# Designing a nanobody against a response regulator receiver domain

The target was a response regulator receiver domain-containing protein from Alphaproteobacteria.

Target sequence: MKQQLVSIVEDDRFFRESMERLLRSLGYKVHAFPSASQFLSSPHLGETACLIADVNMPGMTGLALYKQLVDTGRRIPTILVTAFPNDIDRARALADGVVLYLAKPVDHSTLTQCLSEILAP

Starting nanobody, numbered sequentially along the chain: DVQLQESGGGSVQAGGSLTLSCTASGLNSRLQLIGWYRQAPGKERELIATILGRRLSNYKDSVQGRFIITRDNTGDNTKSTVTLQMNRLKPEDTAVYYCNTRDIDSGIRTWGQGTRVTVSS

Modelled complex:
Amino acid sequence: MKQQLVSIVEDDRFFRESMERLLRSLGYKVHAFPSASQFLSSPHLGETACLIADVNMPGMTGLALYKQLVDTGRRIPTILVTAFPNDIDRARALADGVVLYLAKPVDHSTLTQCLSEILAP
Amino acid sequence: DVQLQESGGGSVQAGGSLTLSCTASGLNSRLQLIGWYRQAPGKERELIATILGRRLSNYKDSVQGRFIITRDNTGDNTKSTVTLQMNRLKPEDTAVYYCNTRDIDSGIRTWGQGTRVTVSS
Repeated sequence: MKQQLVSIVEDDRFFRESMERLLRSLGYKVHAFPSASQFLSSPHLGETACLIADVNMPGMTGLALYKQLVDTGRRIPTILVTAFPNDIDRARALADGVVLYLAKPVDHSTLTQCLSEILAP
Repeated sequence: DVQLQESGGGSVQAGGSLTLSCTASGLNSRLQLIGWYRQAPGKERELIATILGRRLSNYKDSVQGRFIITRDNTGDNTKSTVTLQMNRLKPEDTAVYYCNTRDIDSGIRTWGQGTRVTVSS
């Protein structure tokens, strides 16, 4: 009951692995993917309780990934992270239903609190 | 059904402060994203601040550091009051301010009726 799946979509291997270790240390089940297409192809996609996705990735962006999930009826609470935050993208992401839009580097205490709010029973 | 009532609007001179309140009732879902939008004359409605749960806030860049969104810490999950403290107001902050809720699980949105803020130079 406590081990909810958090999926990470991030093309930078170092950041992806660092995030994976943090989230597992907090007690979550974690699947990490280097691309949106690999996440979308995962047999465990439907088990994802929260998605953390990088905005700027080769191929499909994090916002495009979120929109595709919504368009296919998958309402997964989603946090977007980006090295290049801006007001226009933040406003669009939040209006489209993204839960939070965070600048990199992501503060670990902020992420911990966010996940506890999203995944609280 | 979620019901929203905004209050606190009015007229101030540039440099002044106002506090807006949004009282939400009928919050029967697990988690709501509550936010403030504004619409200036002739402009599109824009998101300015959000709060998820009790403390996770996001701001439009132009209000970061001047506006503070907070949510009461009552134990009654069916009601909540969200406050927008607006400091160092500028004429460009003149708008009708709308409270909005979004149910994280269903995506259903509710809008308030709006409260007018006028900032004169």

All structures and binding outcomes here rest on computed predictions, not on measurements.

## Trial 1: Leu52→Pro

The binder's Leu52, in CDR2, lay against the target's Val99 and Ile118. The Leu52→Pro variant was predicted to be better able to bind, and became the current lead. Proline kept Val99 and traded Ile118 for Leu100, so its nonpolar ring probably suited this hydrophobic patch.

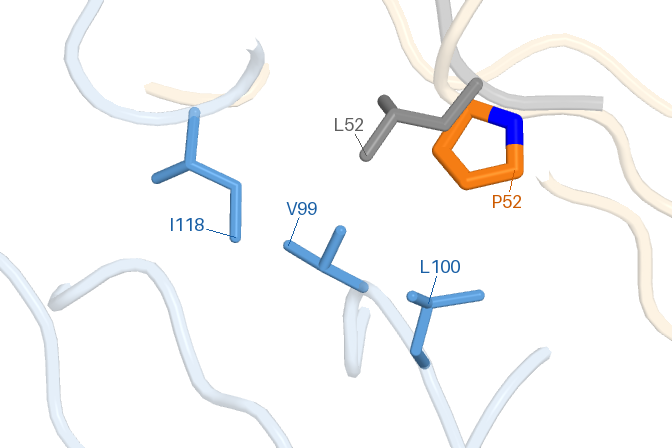
Leu52→Pro beside target Val99, Leu100 and Ile118, with the old side chain gray, the new one orange and target residues blue. Each close-up shows one of several predicted models, with close polar atoms joined by dashes; a bond that most other predictions lack is treated as absent in the text.

## Trial 2: Asn58→Lys

Asn58 in CDR2 touched the target's Leu94 and Leu100 and hydrogen-bonded to the backbone of its Tyr101. With lysine here, predicted binding went down, and the current lead stood. The binder adopted a different pose, with Lys58 against target Leu119. The long, charged side chain probably could not replace asparagine's short-range hydrogen bond.

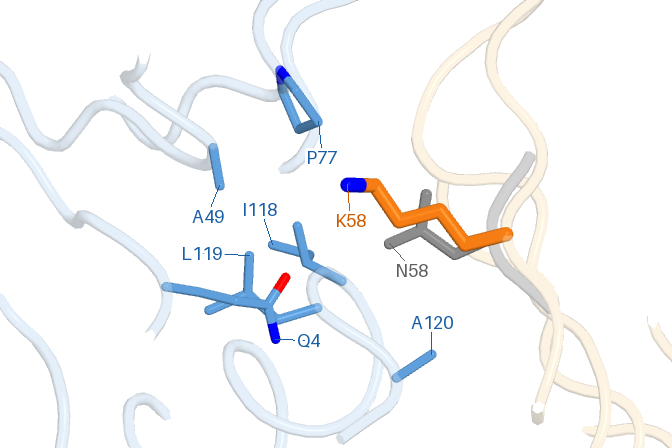
Asn58→Lys with the earlier binder overlaid on the variant's pose, near target Ile118, Leu119 and Ala120.

## Trial 3: Gly53→Ile

Gly53 in CDR2 only grazed the target's Glu117. With isoleucine, modelled engagement was comparable to that of the current lead, which was retained. Ile53 rested on target Cys114 and Glu117, so there seemed to be room for bulk but little reward for it.

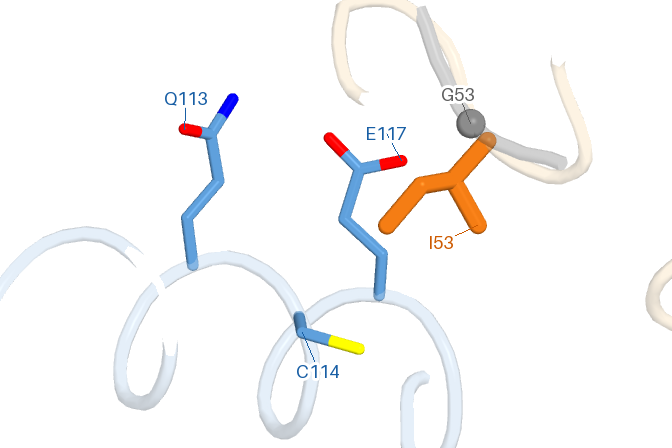
Gly53→Ile with target Gln113, Cys114 and Glu117.

## Trial 4: Tyr59→Lys

Tyr59 in CDR2 made only marginal contact with the target's Arg90. The Tyr59→Lys variant was predicted to be far less able to bind, and was dropped. It could not be placed reliably on the target. So light a contact did not explain the loss; tyrosine may have supported the binder's own structure.

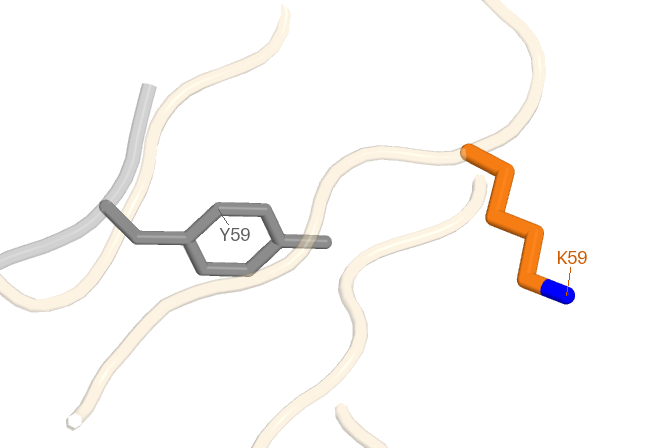
Tyr59→Lys overlaid on the earlier pose, with no target residue near enough to draw.

## Trial 5: Arg102→His

Arg102 in CDR3 hydrogen-bonded to the backbone of target Ala95 and lay on Gly97, close to the target's positively charged Arg75. Histidine sent predicted binding up, and the change entered the current lead.

His102 merely brushed target Ala95, Asp96 and Gly97. The binder's Arg109 took over the bond to Ala95, while its Leu31 and Ile104 gained contact with target Pro77 and Gly97, respectively. A smaller, mostly neutral side chain probably relieved charge repulsion and let its neighbors settle.

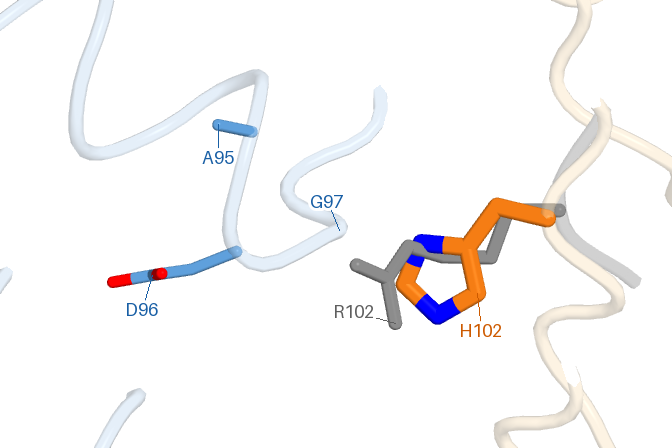
Arg102→His with target Ala95, Asp96 and Gly97.

## Trial 6: Ile104→Glu

Ile104 in CDR3 sat against the target's loop residues Pro77 and Gly97. Glutamate greatly reduced modelled engagement and was not kept. No trustworthy pose emerged. A charge was probably costly on this nonpolar spot, even with target Arg75 nearby.

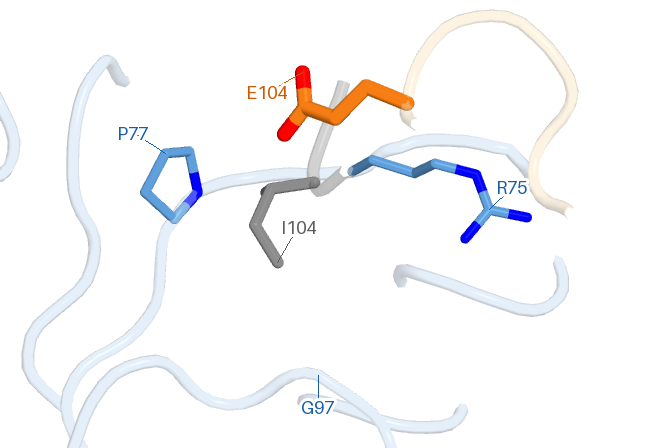
Ile104→Glu overlaid on the earlier pose, with target Arg75, Pro77 and Gly97.

## Trial 7: Arg54→Asn

Arg54 in CDR2 lightly touched the target's Glu117. The Arg54→Asn variant was expected to bind less well, so arginine stayed. Asn54 touched Glu117 just as lightly, and the binder's Arg30 gained a hydrogen bond to the backbone of target Ile118. These contacts did not explain the decline, though losing a positive charge near Glu117 might have.

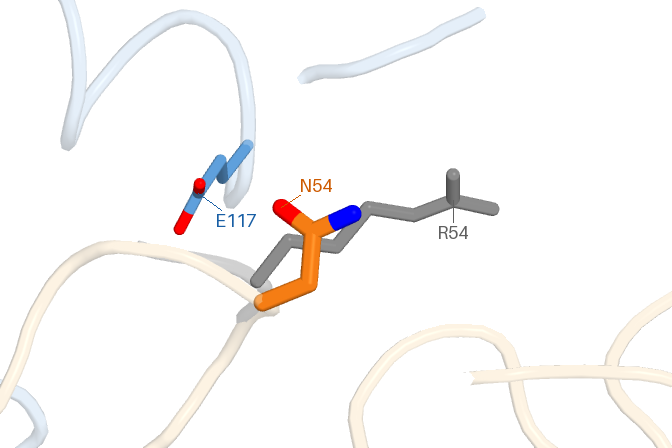
Arg54→Asn with target Glu117.

## Trial 8: Leu56→Glu

Leu56 in CDR2 nestled against the target's strand residue Leu100 and helix residues Gln113 and Cys114. With glutamate, predicted binding fell sharply, and the change was discarded. Glu56 kept Leu100 but left Gln113 and Cys114 for Thr110, and the binder's Tyr37 lost target Ala95. The largely nonpolar site probably could not compensate a carboxylate for shedding its water.

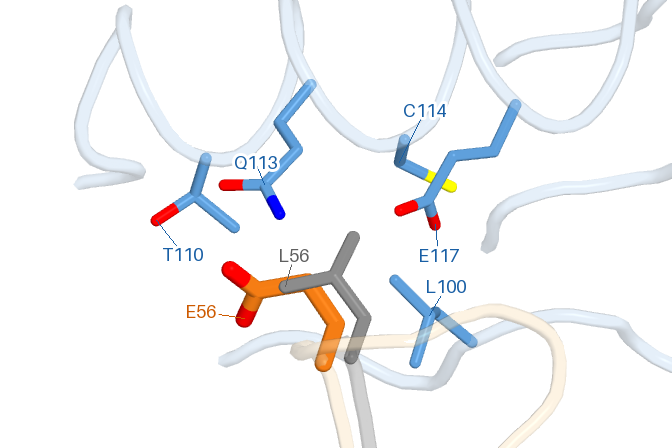
Leu56→Glu with target Leu100, Thr110, Gln113, Cys114 and Glu117.

## Trial 9: Leu33→Phe

Leu33 in CDR1 contacted the target's Gly97 and Val99. Phenylalanine left modelled engagement far below the current lead's, and was set aside. The ring additionally reached target Val98, but the binder's Asn58 moved its hydrogen bond from the Tyr101 backbone to that of Val99. The binder's Tyr37 and Pro52 lost target Ala95 and Leu100, respectively. The extra bulk seemed to push neighboring contacts out of place.

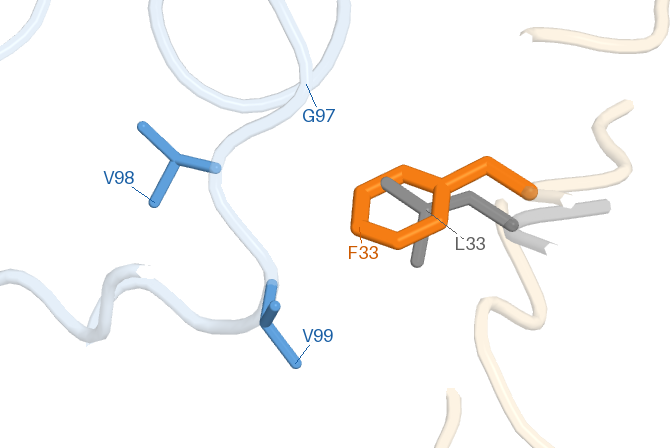
Leu33→Phe with target Gly97, Val98 and Val99.

## Trial 10: Leu56→Ile

Leu56, against target Leu100, Gln113 and Cys114, was next replaced by its isomer. The Leu56→Ile variant was predicted to bind about as well as the current lead, which kept leucine. Ile56 held the same partners, although the binder's Pro52 lost Leu100. Nonpolar character apparently mattered more here than branching.

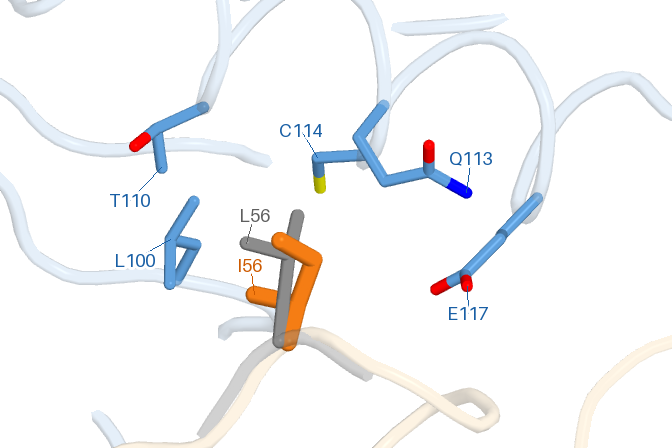
Leu56→Ile with target Leu100, Thr110, Gln113, Cys114 and Glu117.

## Trial 11: Pro52→Phe

The binder's Pro52 rested on target Val99 and Leu100. With phenylalanine, predicted binding rose greatly, and this variant became the current lead.

Phe52 spanned from Val99 to the target helix bearing Cys114, Glu117 and Ile118. The binder's Arg30 gained hydrogen bonds to the Glu117 and Ile118 backbones, and its Leu33 moved from target Gly97 to Leu94, while its Leu31 and Tyr37 lost contacts. The large nonpolar ring probably filled space that leucine and proline had left open.

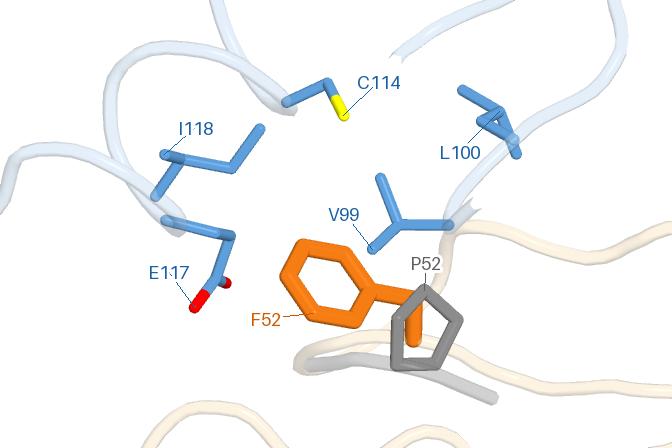
Pro52→Phe with target Val99, Leu100, Cys114, Glu117 and Ile118.

## Trial 12: Phe52→Tyr

Phe52 touched target Val99, Cys114, Glu117 and Ile118, and tyrosine added only a hydroxyl. Modelled engagement was greatly reduced, so phenylalanine remained. Tyr52 kept just Val99 and Ile118, and the binder's Arg30 lost its bond to Glu117 as nearby contacts rearranged. The site probably lacked room or a polar partner for the hydroxyl.

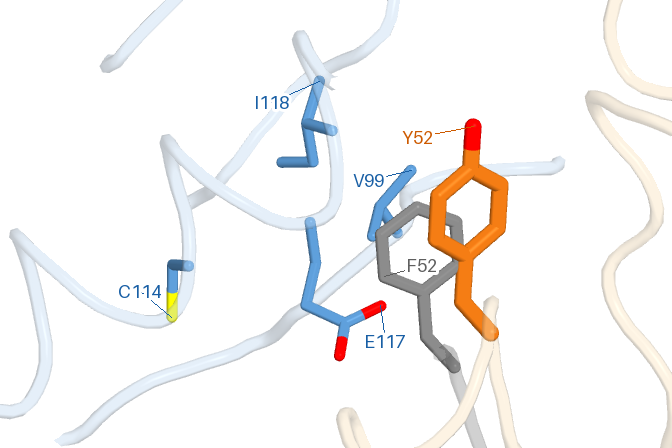
Phe52→Tyr with target Val99, Cys114, Glu117 and Ile118.

## Trial 13: Tyr59→Arg

In the current lead, Tyr59 hydrogen-bonded through its backbone to target Arg90. The Tyr59→Arg variant was predicted to be less able to bind, and was not adopted. Arg59 scarcely reached Arg90, and the binder's Lys60 lost its salt bridge to target Asp87. As with lysine, replacing the ring may have unsettled this stretch of the binder.

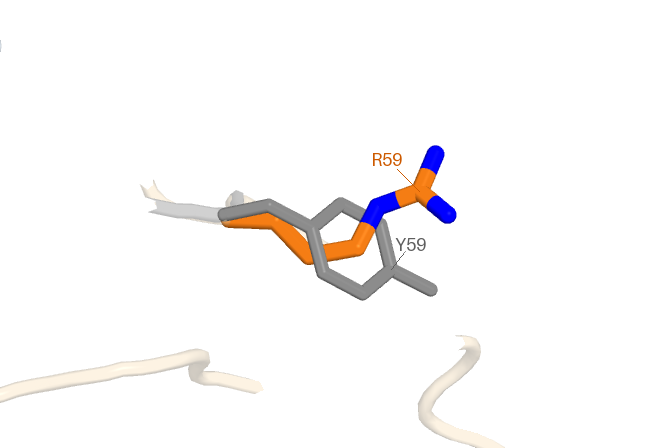
Tyr59→Arg, with no target residue within drawing range.

## Trial 14: Asp105→Ser

Asp105 in CDR3 skimmed the target's Arg75. With serine, predicted binding stayed level, and the current lead was unchanged. Ser105 made the same faint contact, suggesting that the negative charge had contributed little.

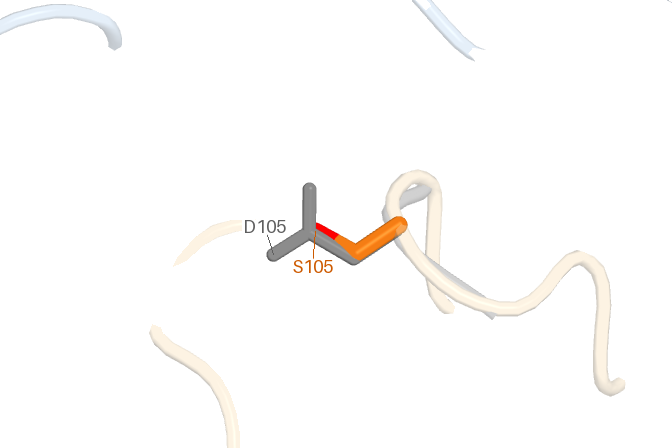
Asp105→Ser, with no target residue close enough to show.

## Trial 15: Asn58→Tyr

The binder's Asn58 now lay against target Arg90, Leu94 and Tyr101, still bonded to the Tyr101 backbone. Tyrosine reduced modelled engagement and was not carried forward. Tyr58 kept Arg90 and Leu94 but lost Tyr101, while the binder's Leu56 lost target Leu100. Together with the lysine result, this suggested that a compact hydrogen-bonding side chain fitted best beside the strand.

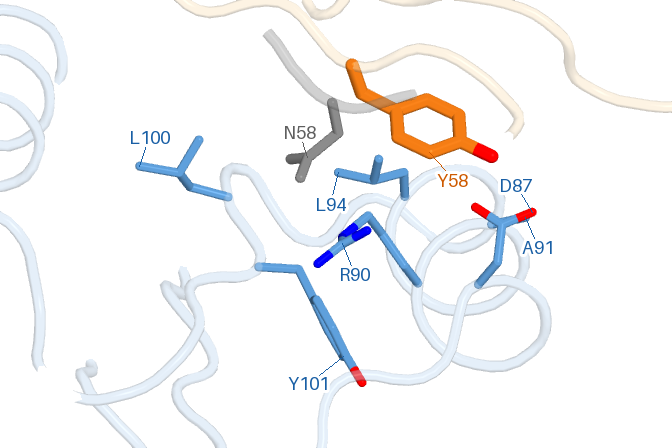
Asn58→Tyr with target Arg90, Leu94, Leu100 and Tyr101 among the residues drawn.

## Trial 16: Phe52→Arg

Phe52 bridged target Val99 and the helix at Cys114, Glu117 and Ile118. The Phe52→Arg variant was expected to bind much less well, and the current lead stood. Arg52 kept Val99 but left the helix, hydrogen-bonding to the backbones of target Leu94, Val98 and Val99. Those bonds, and a new salt bridge from binder Asp105 to target Arg75, apparently could not repay the lost hydrophobic packing.

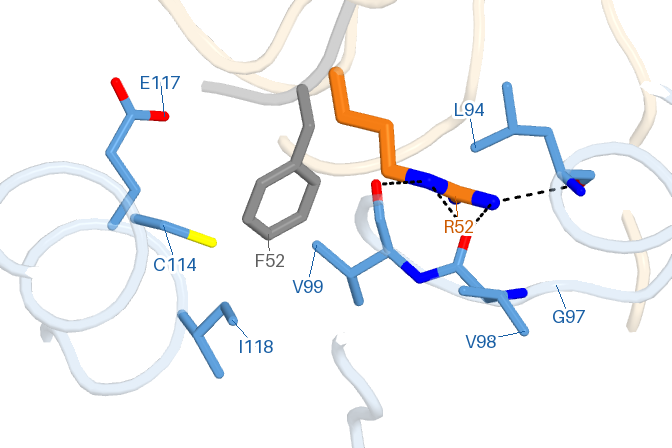
Phe52→Arg with target Leu94, Val98, Val99, Cys114, Glu117 and Ile118.

## Trial 17: Tyr59→Gln

Tyr59, whose backbone bonded to target Arg90, was changed to neutral glutamine. Predicted binding dropped steeply, and tyrosine was retained. Gln59 hardly touched Arg90, and the salt bridge from binder Lys60 to target Asp87 again disappeared. Positive charge alone therefore could not explain the losses at this position; the missing ring was the likelier common cause.

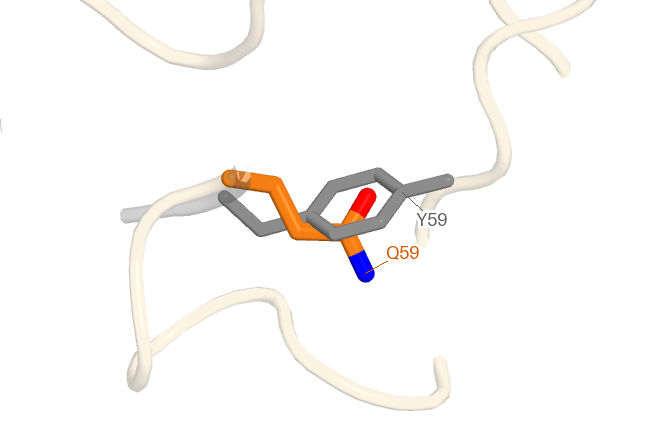
Tyr59→Gln, with no target residue near enough to appear.

## Trial 18: Arg54→Lys

Arg54 now formed a hydrogen bond from its backbone to target Glu117. With lysine, modelled engagement was comparable, and the current lead kept arginine. Lys54 preserved both the bond and the charge. Given the earlier decline with asparagine, a long, positive side chain seemed to be preferred.

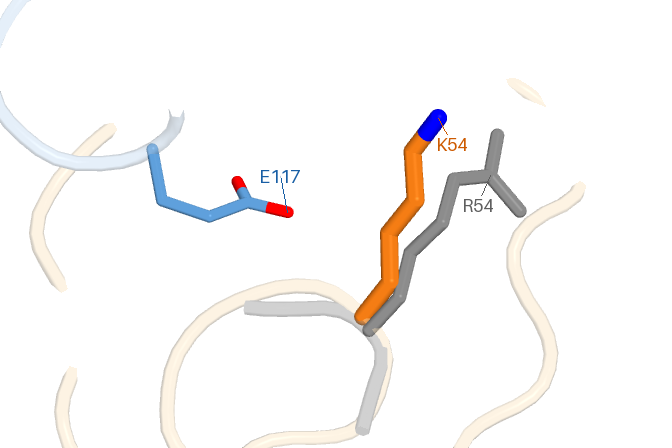
Arg54→Lys with target Glu117.

## What the predictions favored

The best design carried Phe52 and His102 in place of the original Leu52 and Arg102. It was predicted to bind far better than the starting nanobody, with a confidently modelled interface.

Final sequence: DVQLQESGGGSVQAGGSLTLSCTASGLNSRLQLIGWYRQAPGKERELIATIFGRRLSNYKDSVQGRFIITRDNTGDNTKSTVTLQMNRLKPEDTAVYYCNTHDIDSGIRTWGQGTRVTVSS

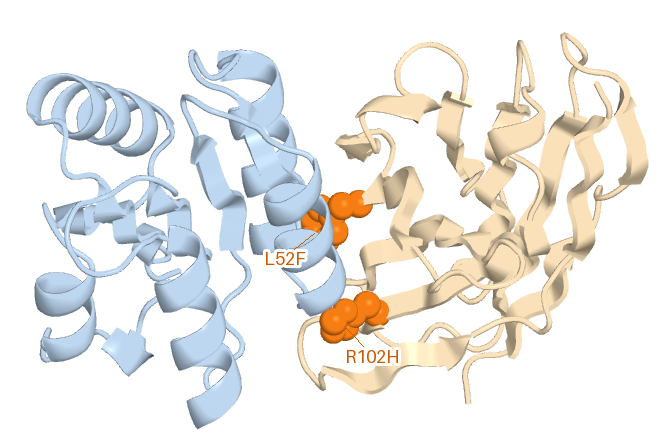
The whole final complex, with the target pale blue, the binder pale orange and the side chains that differ from the start as orange spheres.

The predictions favored nonpolar cover over the target's Leu94, Val99, Leu100, Cys114 and Ile118. On the binder, that meant phenylalanine at 52, leucine or isoleucine at 56, leucine at 33 and isoleucine at 104. Around this core, they favored Asn58 bonded to the target's Tyr101 backbone, tyrosine at 59, arginine or lysine at 54 near target Glu117, and histidine over arginine at 102. The binder's Lys60 and Asp61 formed salt bridges with target Asp87 and Arg90, and its Arg30 and Arg109 bonded to target backbone, though none of these binder residues was varied. Positions 53 and 105 tolerated the changes tried.

The predictions argued against charge at binder positions 52, 56 and 104, a hydroxyl on the ring at 52, larger side chains at 33 and 58, and giving up tyrosine at 59.